# Editing a nanobody against the growth inhibitor PemK

The target was PemK, a growth inhibitor from Rhodospirillales. The site combined a strand surface, including the stretch from leucine to arginine near the middle of the first half of the chain, with a helix and the segment following it near the C-terminus.

Target sequence: MEIPAPKVGHVIAYAYVWRQEYAAGQREGAKNRPCAIVLATARDNGGRLIVTVAPITHTPPSDPAAAVEIWPLTKKRLGLDGNRSWVIVDDLNVFTWPGFDLQPVPQRPETCLYGPLPGGLIRQIRAAIARCYPSAALSDRDV

Starting nanobody, the first template: DVQLQASGGGSVQAGGSLRLSCVASQNVLLFVALGWYRQVPGSQRERVALIVLGNPSYAGSVEGRFTISRDNAKNSIYLQMNNLKPEDSAVYYCRAHRRRDYWGQGTQVTVSS

The two are predicted to dock like this:
Amino acid sequence: MEIPAPKVGHVIAYAYVWRQEYAAGQREGAKNRPCAIVLATARDNGGRLIVTVAPITHTPPSDPAAAVEIWPLTKKRLGLDGNRSWVIVDDLNVFTWPGFDLQPVPQRPETCLYGPLPGGLIRQIRAAIARCYPSAALSDRDV
Amino acid sequence: DVQLQASGGGSVQAGGSLRLSCVASQNVLLFVALGWYRQVPGSQRERVALIVLGNPSYAGSVEGRFTISRDNAKNSIYLQMNNLKPEDSAVYYCRAHRRRDYWGQGTQVTVSS
Repeated sequence: MEIPAPKVGHVIAYAYVWRQEYAAGQREGAKNRPCAIVLATARDNGGRLIVTVAPITHTPPSDPAAAVEIWPLTKKRLGLDGNRSWVIVDDLNVFTWPGFDLQPVPQRPETCLYGPLPGGLIRQIRAAIARCYPSAALSDRDV
Repeated sequence: DVQLQASGGGSVQAGGSLRLSCVASQNVLLFVALGWYRQVPGSQRERVALIVLGNPSYAGSVEGRFTISRDNAKNSIYLQMNNLKPEDSAVYYCRAHRRRDYWGQGTQVTVSS
């Protein structure tokens, strides 16, 4: 599997751990899912990047303010299915790239990368994270 | 690890202004959230202003009077505090959040009526 450099706005296949699972002690993702990279920055020059991701789900959100729906055309461009999908913005994972939980894209085992989100959508997602931040969970996947 | 150095506090009359600065020992773009909290003795630290993924937000009590900003080249965040009130008197702490919290040492702001 080829592992590219991470970029904000890229969607990756990742074994995500939800905040309730993490709080209960789970450290391995039960299911691979698409996740949007919302932050990717090196600690030092030449250092490995630290990445923050938000999960994508087909489960309709109970709180619309804690989610951003992905447009059908964007889902098609990424190779995602036709079912409605949301980025959940109050549940985040943080890890050092490339983490052990990076997964091959279904039916494209040569890559972990679905593709980029449009710039407007990633800005919307990042703004929604900021609005939810006081109650958002950031789960450390390196431990 | 990450060190945060806060400065710019002082004494000022009500209606005055102060500018707080916080210098980080690492690239400020590493952090999901950067901001300022304040604390009076006997109380919990309360949020004043945050930048989360580049998006500023404010506590209702300071909105319109305080402005948070970031200078990435200087690894610094700032809090411009205008129209200060005695109720704004507190120790102000800068905070950076990535996986864990990092806190500055605090800088005292005292507003006399």

Numbering runs sequentially along each chain and follows no antibody scheme. All structures and binding effects here were computed, and none was measured.

## 1. Leucine 30 to histidine, arginine 95 to isoleucine

The binder's Leu30, in CDR1, lay against target Thr41, Ala42, Arg43 and Ile50, while Arg95, in CDR3, hydrogen-bonded to target Tyr133. Predicted affinity was higher with both edits, and this mutant became the template. His30 hydrogen-bonded to the Thr41 backbone, and Ile95 made no consistent contact. This comparison alone could not apportion the gain.

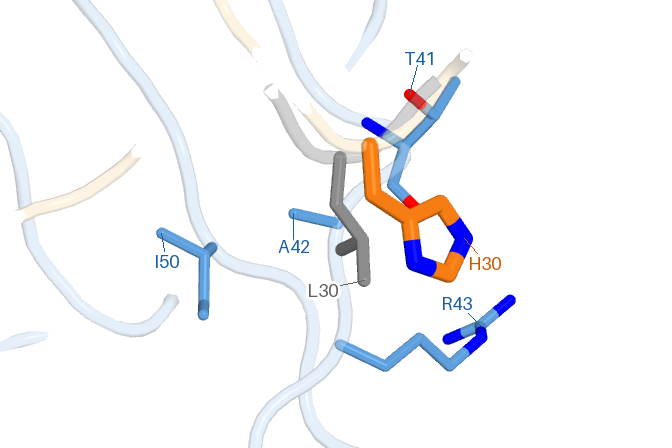
Leucine 30 to histidine beside target Thr41, Ala42, Arg43 and Ile50, with the old side chain gray, the new one orange and target residues blue. Each close-up shows one of several predicted models, with close polar atoms joined by dashes; some don't hold up in repeat predictions, and the text doesn't count them.

## 2. Valine 52 to phenylalanine, arginine 99 to lysine

Val52, in CDR2, rested on target Ala130 and Tyr133. Arg99, in CDR3, touched Ile50, hydrogen-bonded to Thr96 and formed salt bridges with Asp140 and Asp142. The calculation strongly disfavored the pair, so the template stayed. The mutant could not be placed reliably. Phenylalanine may have crowded the helix, or lysine may have lacked arginine's hydrogen-bonding reach.

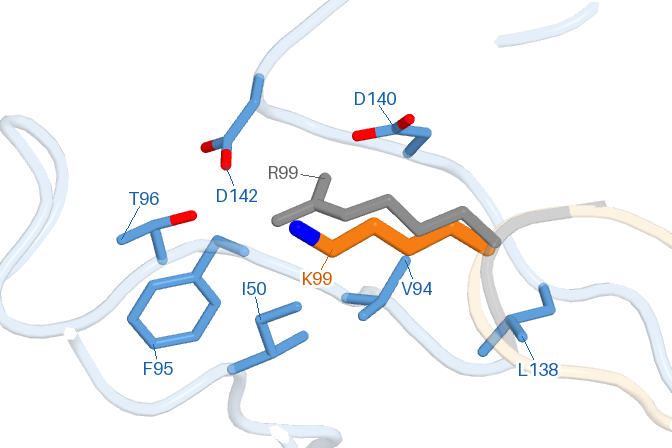
Arginine 99 to lysine, overlaid on the template's pose, near target Thr96, Asp140 and Asp142.

## 3. Histidine 30 to leucine

His30 touched target Thr41 and Ala42 and bonded to the Thr41 backbone. Restoring leucine, with Ile95 retained, was expected to hurt considerably, and histidine was kept. Leu30 also reached Arg43 but could not make the hydrogen bond, and binder Arg98 moved near the like-charged Arg43. This exposed strand edge seemed to prefer a polar partner.

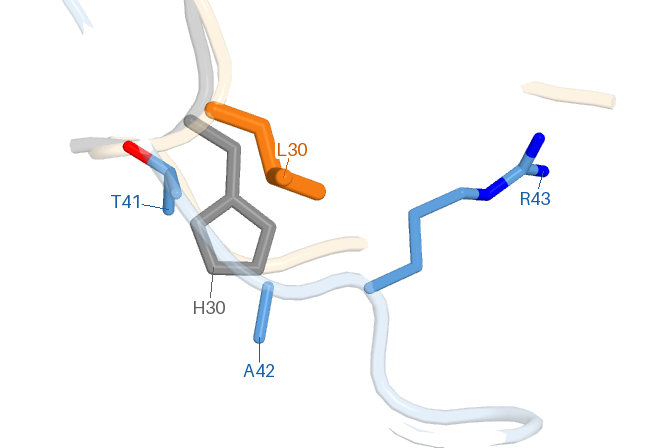
Histidine 30 to leucine beside target Thr41, Ala42 and Arg43.

## 4. Arginine 98 to lysine

Arg98, in CDR3, leaned on target Ala42. By the model, the lysine mutant was less likely to bind, and it was dropped. Lys98 hydrogen-bonded to the Ala42 backbone and binder Gln26 to Asp44, but binder Leu29 and His30 lost their bonds to Thr41, and Arg99 approached Arg43. The new bonds apparently did not pay for the rearrangement.

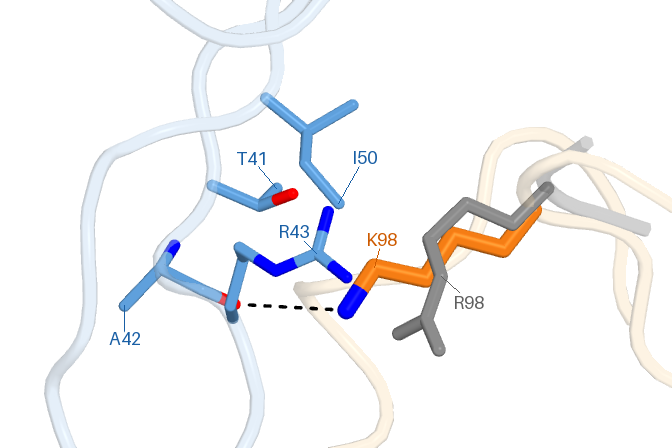
Arginine 98 to lysine near target Thr41, Ala42, Arg43 and Ile50.

## 5. Asparagine 55 to aspartate, arginine 99 to phenylalanine

Asn55, in CDR2, sat against Ala127 and Ala130 of the target helix, and Arg99 paired with Asp140 and Asp142. Predicted affinity fell sharply, leaving the template unchanged. No trustworthy binding mode emerged. Phenylalanine cannot form salt bridges, and aspartate would put a charge against nonpolar alanines, so either edit could have been responsible.

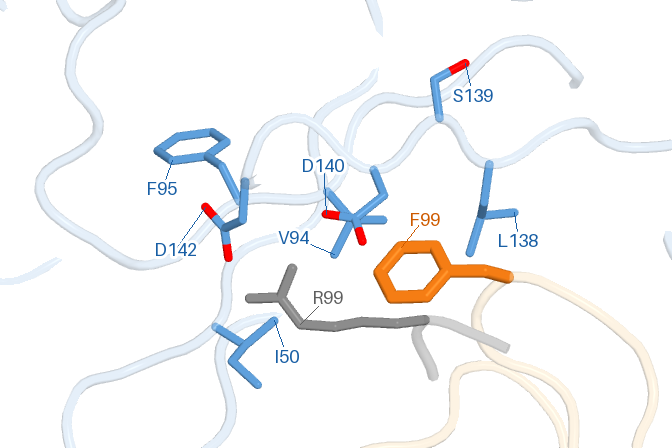
Arginine 99 to phenylalanine near target Val94, Asp140 and Asp142.

## 6. Phenylalanine 31 to leucine

Phe31, in CDR1, only grazed target Leu39. Leucine was expected to reduce affinity greatly and was not kept. It grazed Leu39 too, so direct contact did not explain the loss. Binder Leu29 and His30 gave up their bonds to Thr41, while Gln26 bonded to Asp44 and Arg98 to Ala42. Perhaps the ring had supported the loop's shape.

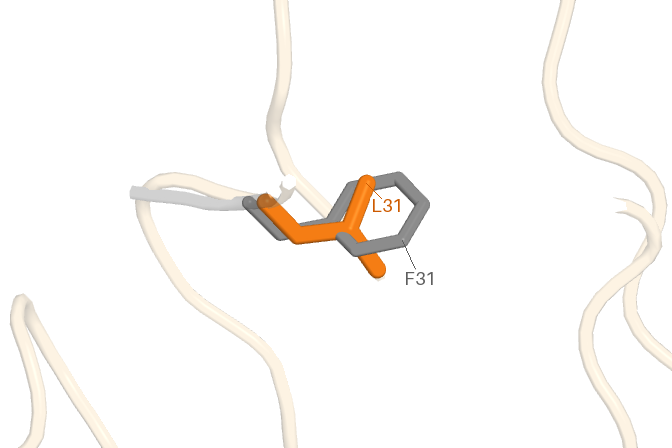
Phenylalanine 31 to leucine, with no target residue close enough to be drawn.

## 7. Histidine 30 to methionine

His30 still lay along target Thr41 and Ala42, bonded to the backbone. Methionine was heavily disfavored by the calculation, so histidine remained. Met30 touched only Arg43, and neighbouring Leu29 lost its bond to Thr41. As with leucine, a nonpolar side chain appeared ill suited to the backbone groups there.

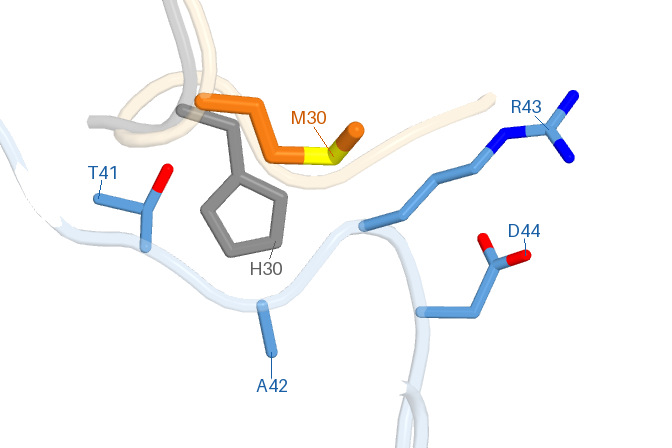
Histidine 30 to methionine beside target Thr41, Ala42, Arg43 and Asp44.

## 8. Valine 52 to tyrosine

The binder's Val52 fitted against target Ala130 and Tyr133. The model made the tyrosine mutant much less likely to bind, and valine stayed. The complex had no dependable arrangement. There was probably too little room for a ring against the helix, which could also account for mutant 2.

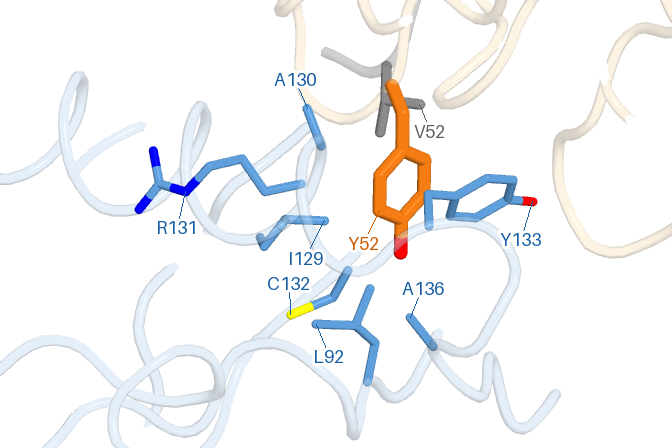
Valine 52 to tyrosine, overlaid on the template's pose, near target Ile129, Ala130 and Tyr133.

## 9. Alanine 33 to tyrosine

Ala33, in CDR1, touched target Tyr133. Tyrosine was expected to hurt badly and was discarded. The prediction settled on no convincing complex, plausibly because the small alanine had left space that the target's own ring needed.

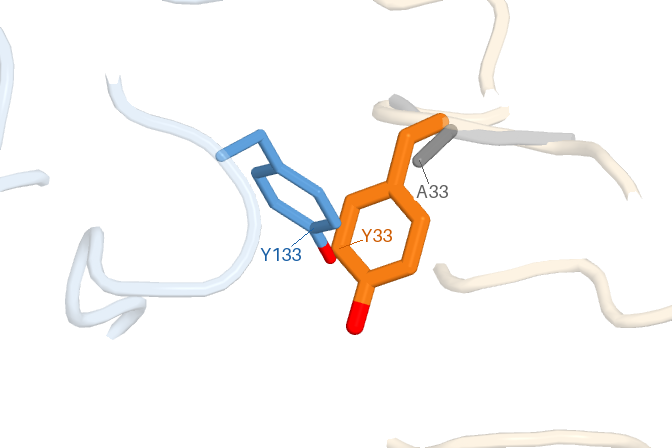
Alanine 33 to tyrosine, overlaid on the template's pose, beside target Tyr133.

## 10. Leucine 53 to phenylalanine

Leu53, in CDR2, nestled among target Val38, Leu39, Arg126 and Ile129, with a backbone hydrogen bond to Arg126. Predicted affinity was far lower with phenylalanine, and the template was retained. The mutant's position on the target was uncertain. This recess between strand and helix may have suited a branched side chain better than a flat ring.

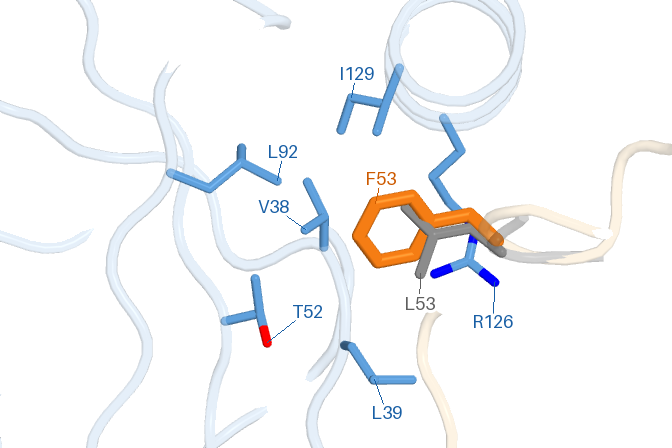
Leucine 53 to phenylalanine, overlaid on the template's pose, among target Val38, Leu39, Arg126 and Ile129.

## 11. Histidine 97 to threonine

His97, in CDR3, hydrogen-bonded to target Tyr133 and lay against both it and Leu138. The calculation favored threonine, and this mutant became the template. Thr97 only brushed those residues. Binder Arg98 gained contact with Ile50, but Leu29 and His30 lost their bonds to Thr41, which were evidently dispensable here. The contacts did not explain the gain, though a smaller residue may have eased crowding.

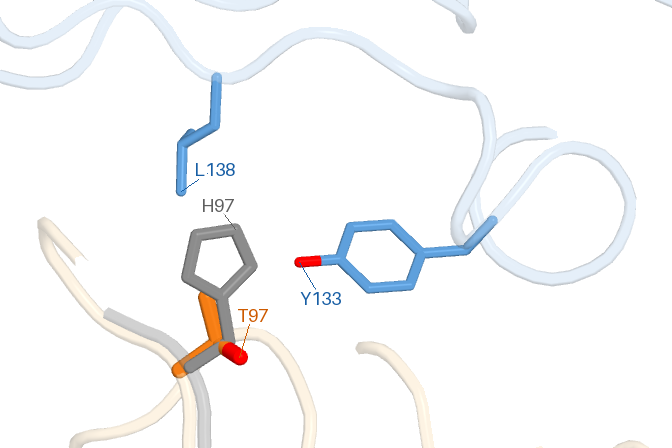
Histidine 97 to threonine beside target Tyr133 and Leu138.

## 12. Valine 32 to phenylalanine

Val32, in CDR1, touched target Leu39 and Thr52. Phenylalanine was expected to enhance affinity and was carried into the new template. The ring kept those contacts and extended to Leu92, Ile129, Tyr133 and Leu138, although binder Arg99 left Ile50. It probably filled a hydrophobic pocket that valine had only partly occupied.

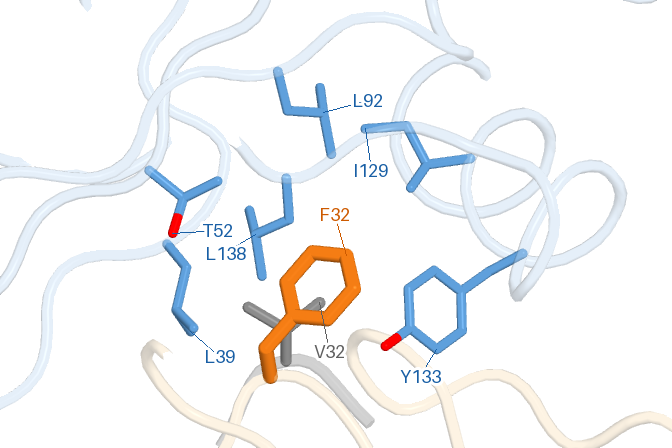
Valine 32 to phenylalanine among target Leu39, Thr52, Leu92, Ile129, Tyr133 and Leu138.

## 13. Phenylalanine 32 to lysine, leucine 53 to phenylalanine

Phe32 occupied the pocket bounded by target Leu39, Leu92 and Tyr133, and Leu53 the adjoining recess by Val38 and Arg126. Together the edits were expected to reduce affinity steeply, and neither was adopted. No credible placement was found. Burying lysine's charge would likely be costly, but the phenylalanine edit had already been disfavored alone.

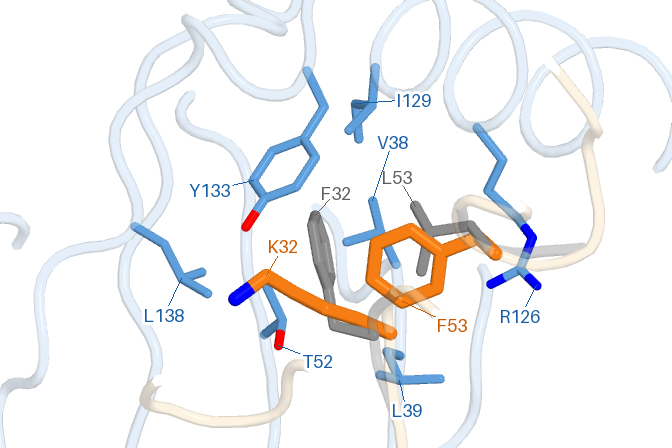
Phenylalanine 32 to lysine and leucine 53 to phenylalanine, overlaid on the template's pose, near target Val38, Leu39, Ile129 and Tyr133.

## 14. Leucine 50 to aspartate

The binder's Leu50, in CDR2, rested on target Tyr133. With aspartate, binding was much less likely by the model, so leucine stayed. Asp50 hardly reached the tyrosine, although binder Thr97 gained a hydrogen bond to it. A short, charged side chain was presumably poor cover for an aromatic ring.

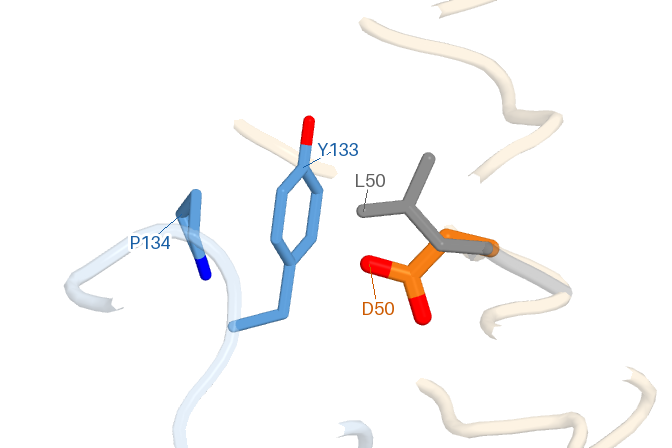
Leucine 50 to aspartate beside target Tyr133 and Pro134.

## 15. Leucine 53 to phenylalanine

The template now carried Thr97 and Phe32, and Leu53 still touched target Val38, Leu39, Arg126 and Ile129. Phenylalanine was strongly disfavored by the calculation here too, and was rejected. This time the ring could be placed against the same residues, but the backbone bond to Arg126 disappeared. Binder Phe32 lost Leu138 and Asn55 lost Ala127, while Leu50 gained Pro134 and Arg99 gained Ile50. The extra bulk seemingly shifted the binder out of its fit.

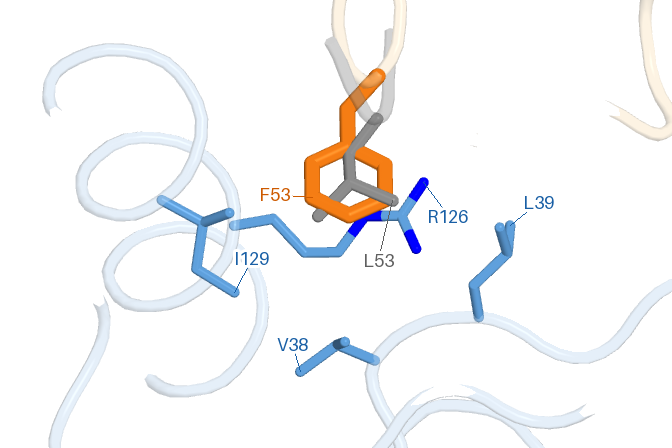
Leucine 53 to phenylalanine among target Val38, Leu39, Arg126 and Ile129.

## The final design and what the target wants

Mutant 12 was the best overall, with a confidently modelled interface and much higher predicted affinity than the start. It carried His30, Phe32, Ile95 and Thr97.

Final sequence: DVQLQASGGGSVQAGGSLRLSCVASQNVLHFFALGWYRQVPGSQRERVALIVLGNPSYAGSVEGRFTISRDNAKNSIYLQMNNLKPEDSAVYYCIATRRRDYWGQGTQVTVSS

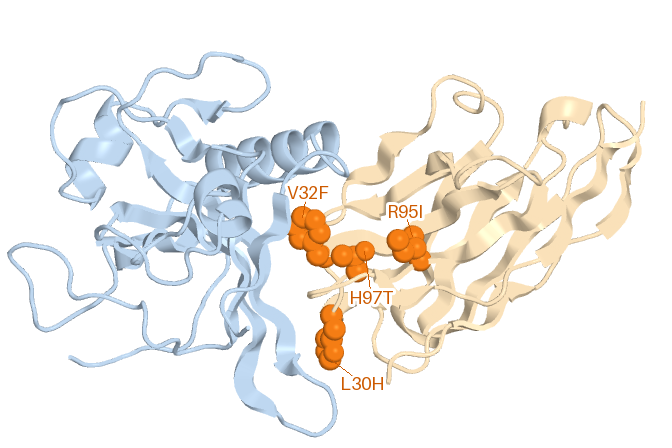
The final complex, with the target pale blue, the binder pale orange and the side chains that differ from the start as orange spheres.

The predictions favored a closely fitted hydrophobic core. Binder position 32 did best with phenylalanine, reaching target Leu39, Leu92, Ile129, Tyr133 and Leu138. Beside it, Leu53 suited the recess by Val38 and Arg126. Ala33, Leu50 and Val52 surrounded Tyr133 with small or aliphatic side chains, and threonine was preferred to histidine at nearby position 97.

At the rim, the calculations preferred histidine at 30, which finally hydrogen-bonded to the target's Ala42 backbone, along with phenylalanine at 31 and arginine at 98. Arg99 paired with target Asp140 and Asp142 despite lying near Arg43, and Asn55 lay on the helix, but neither was edited alone.

The model argued against aromatic rings at 33, 52 and 53, aspartate at 50, and leucine or methionine at 30. Charge at 32 also looked unwise, though it was never tested separately. Added bulk was favored where the target offered a pocket, and extra hydrogen bonds alone did not ensure a better prediction.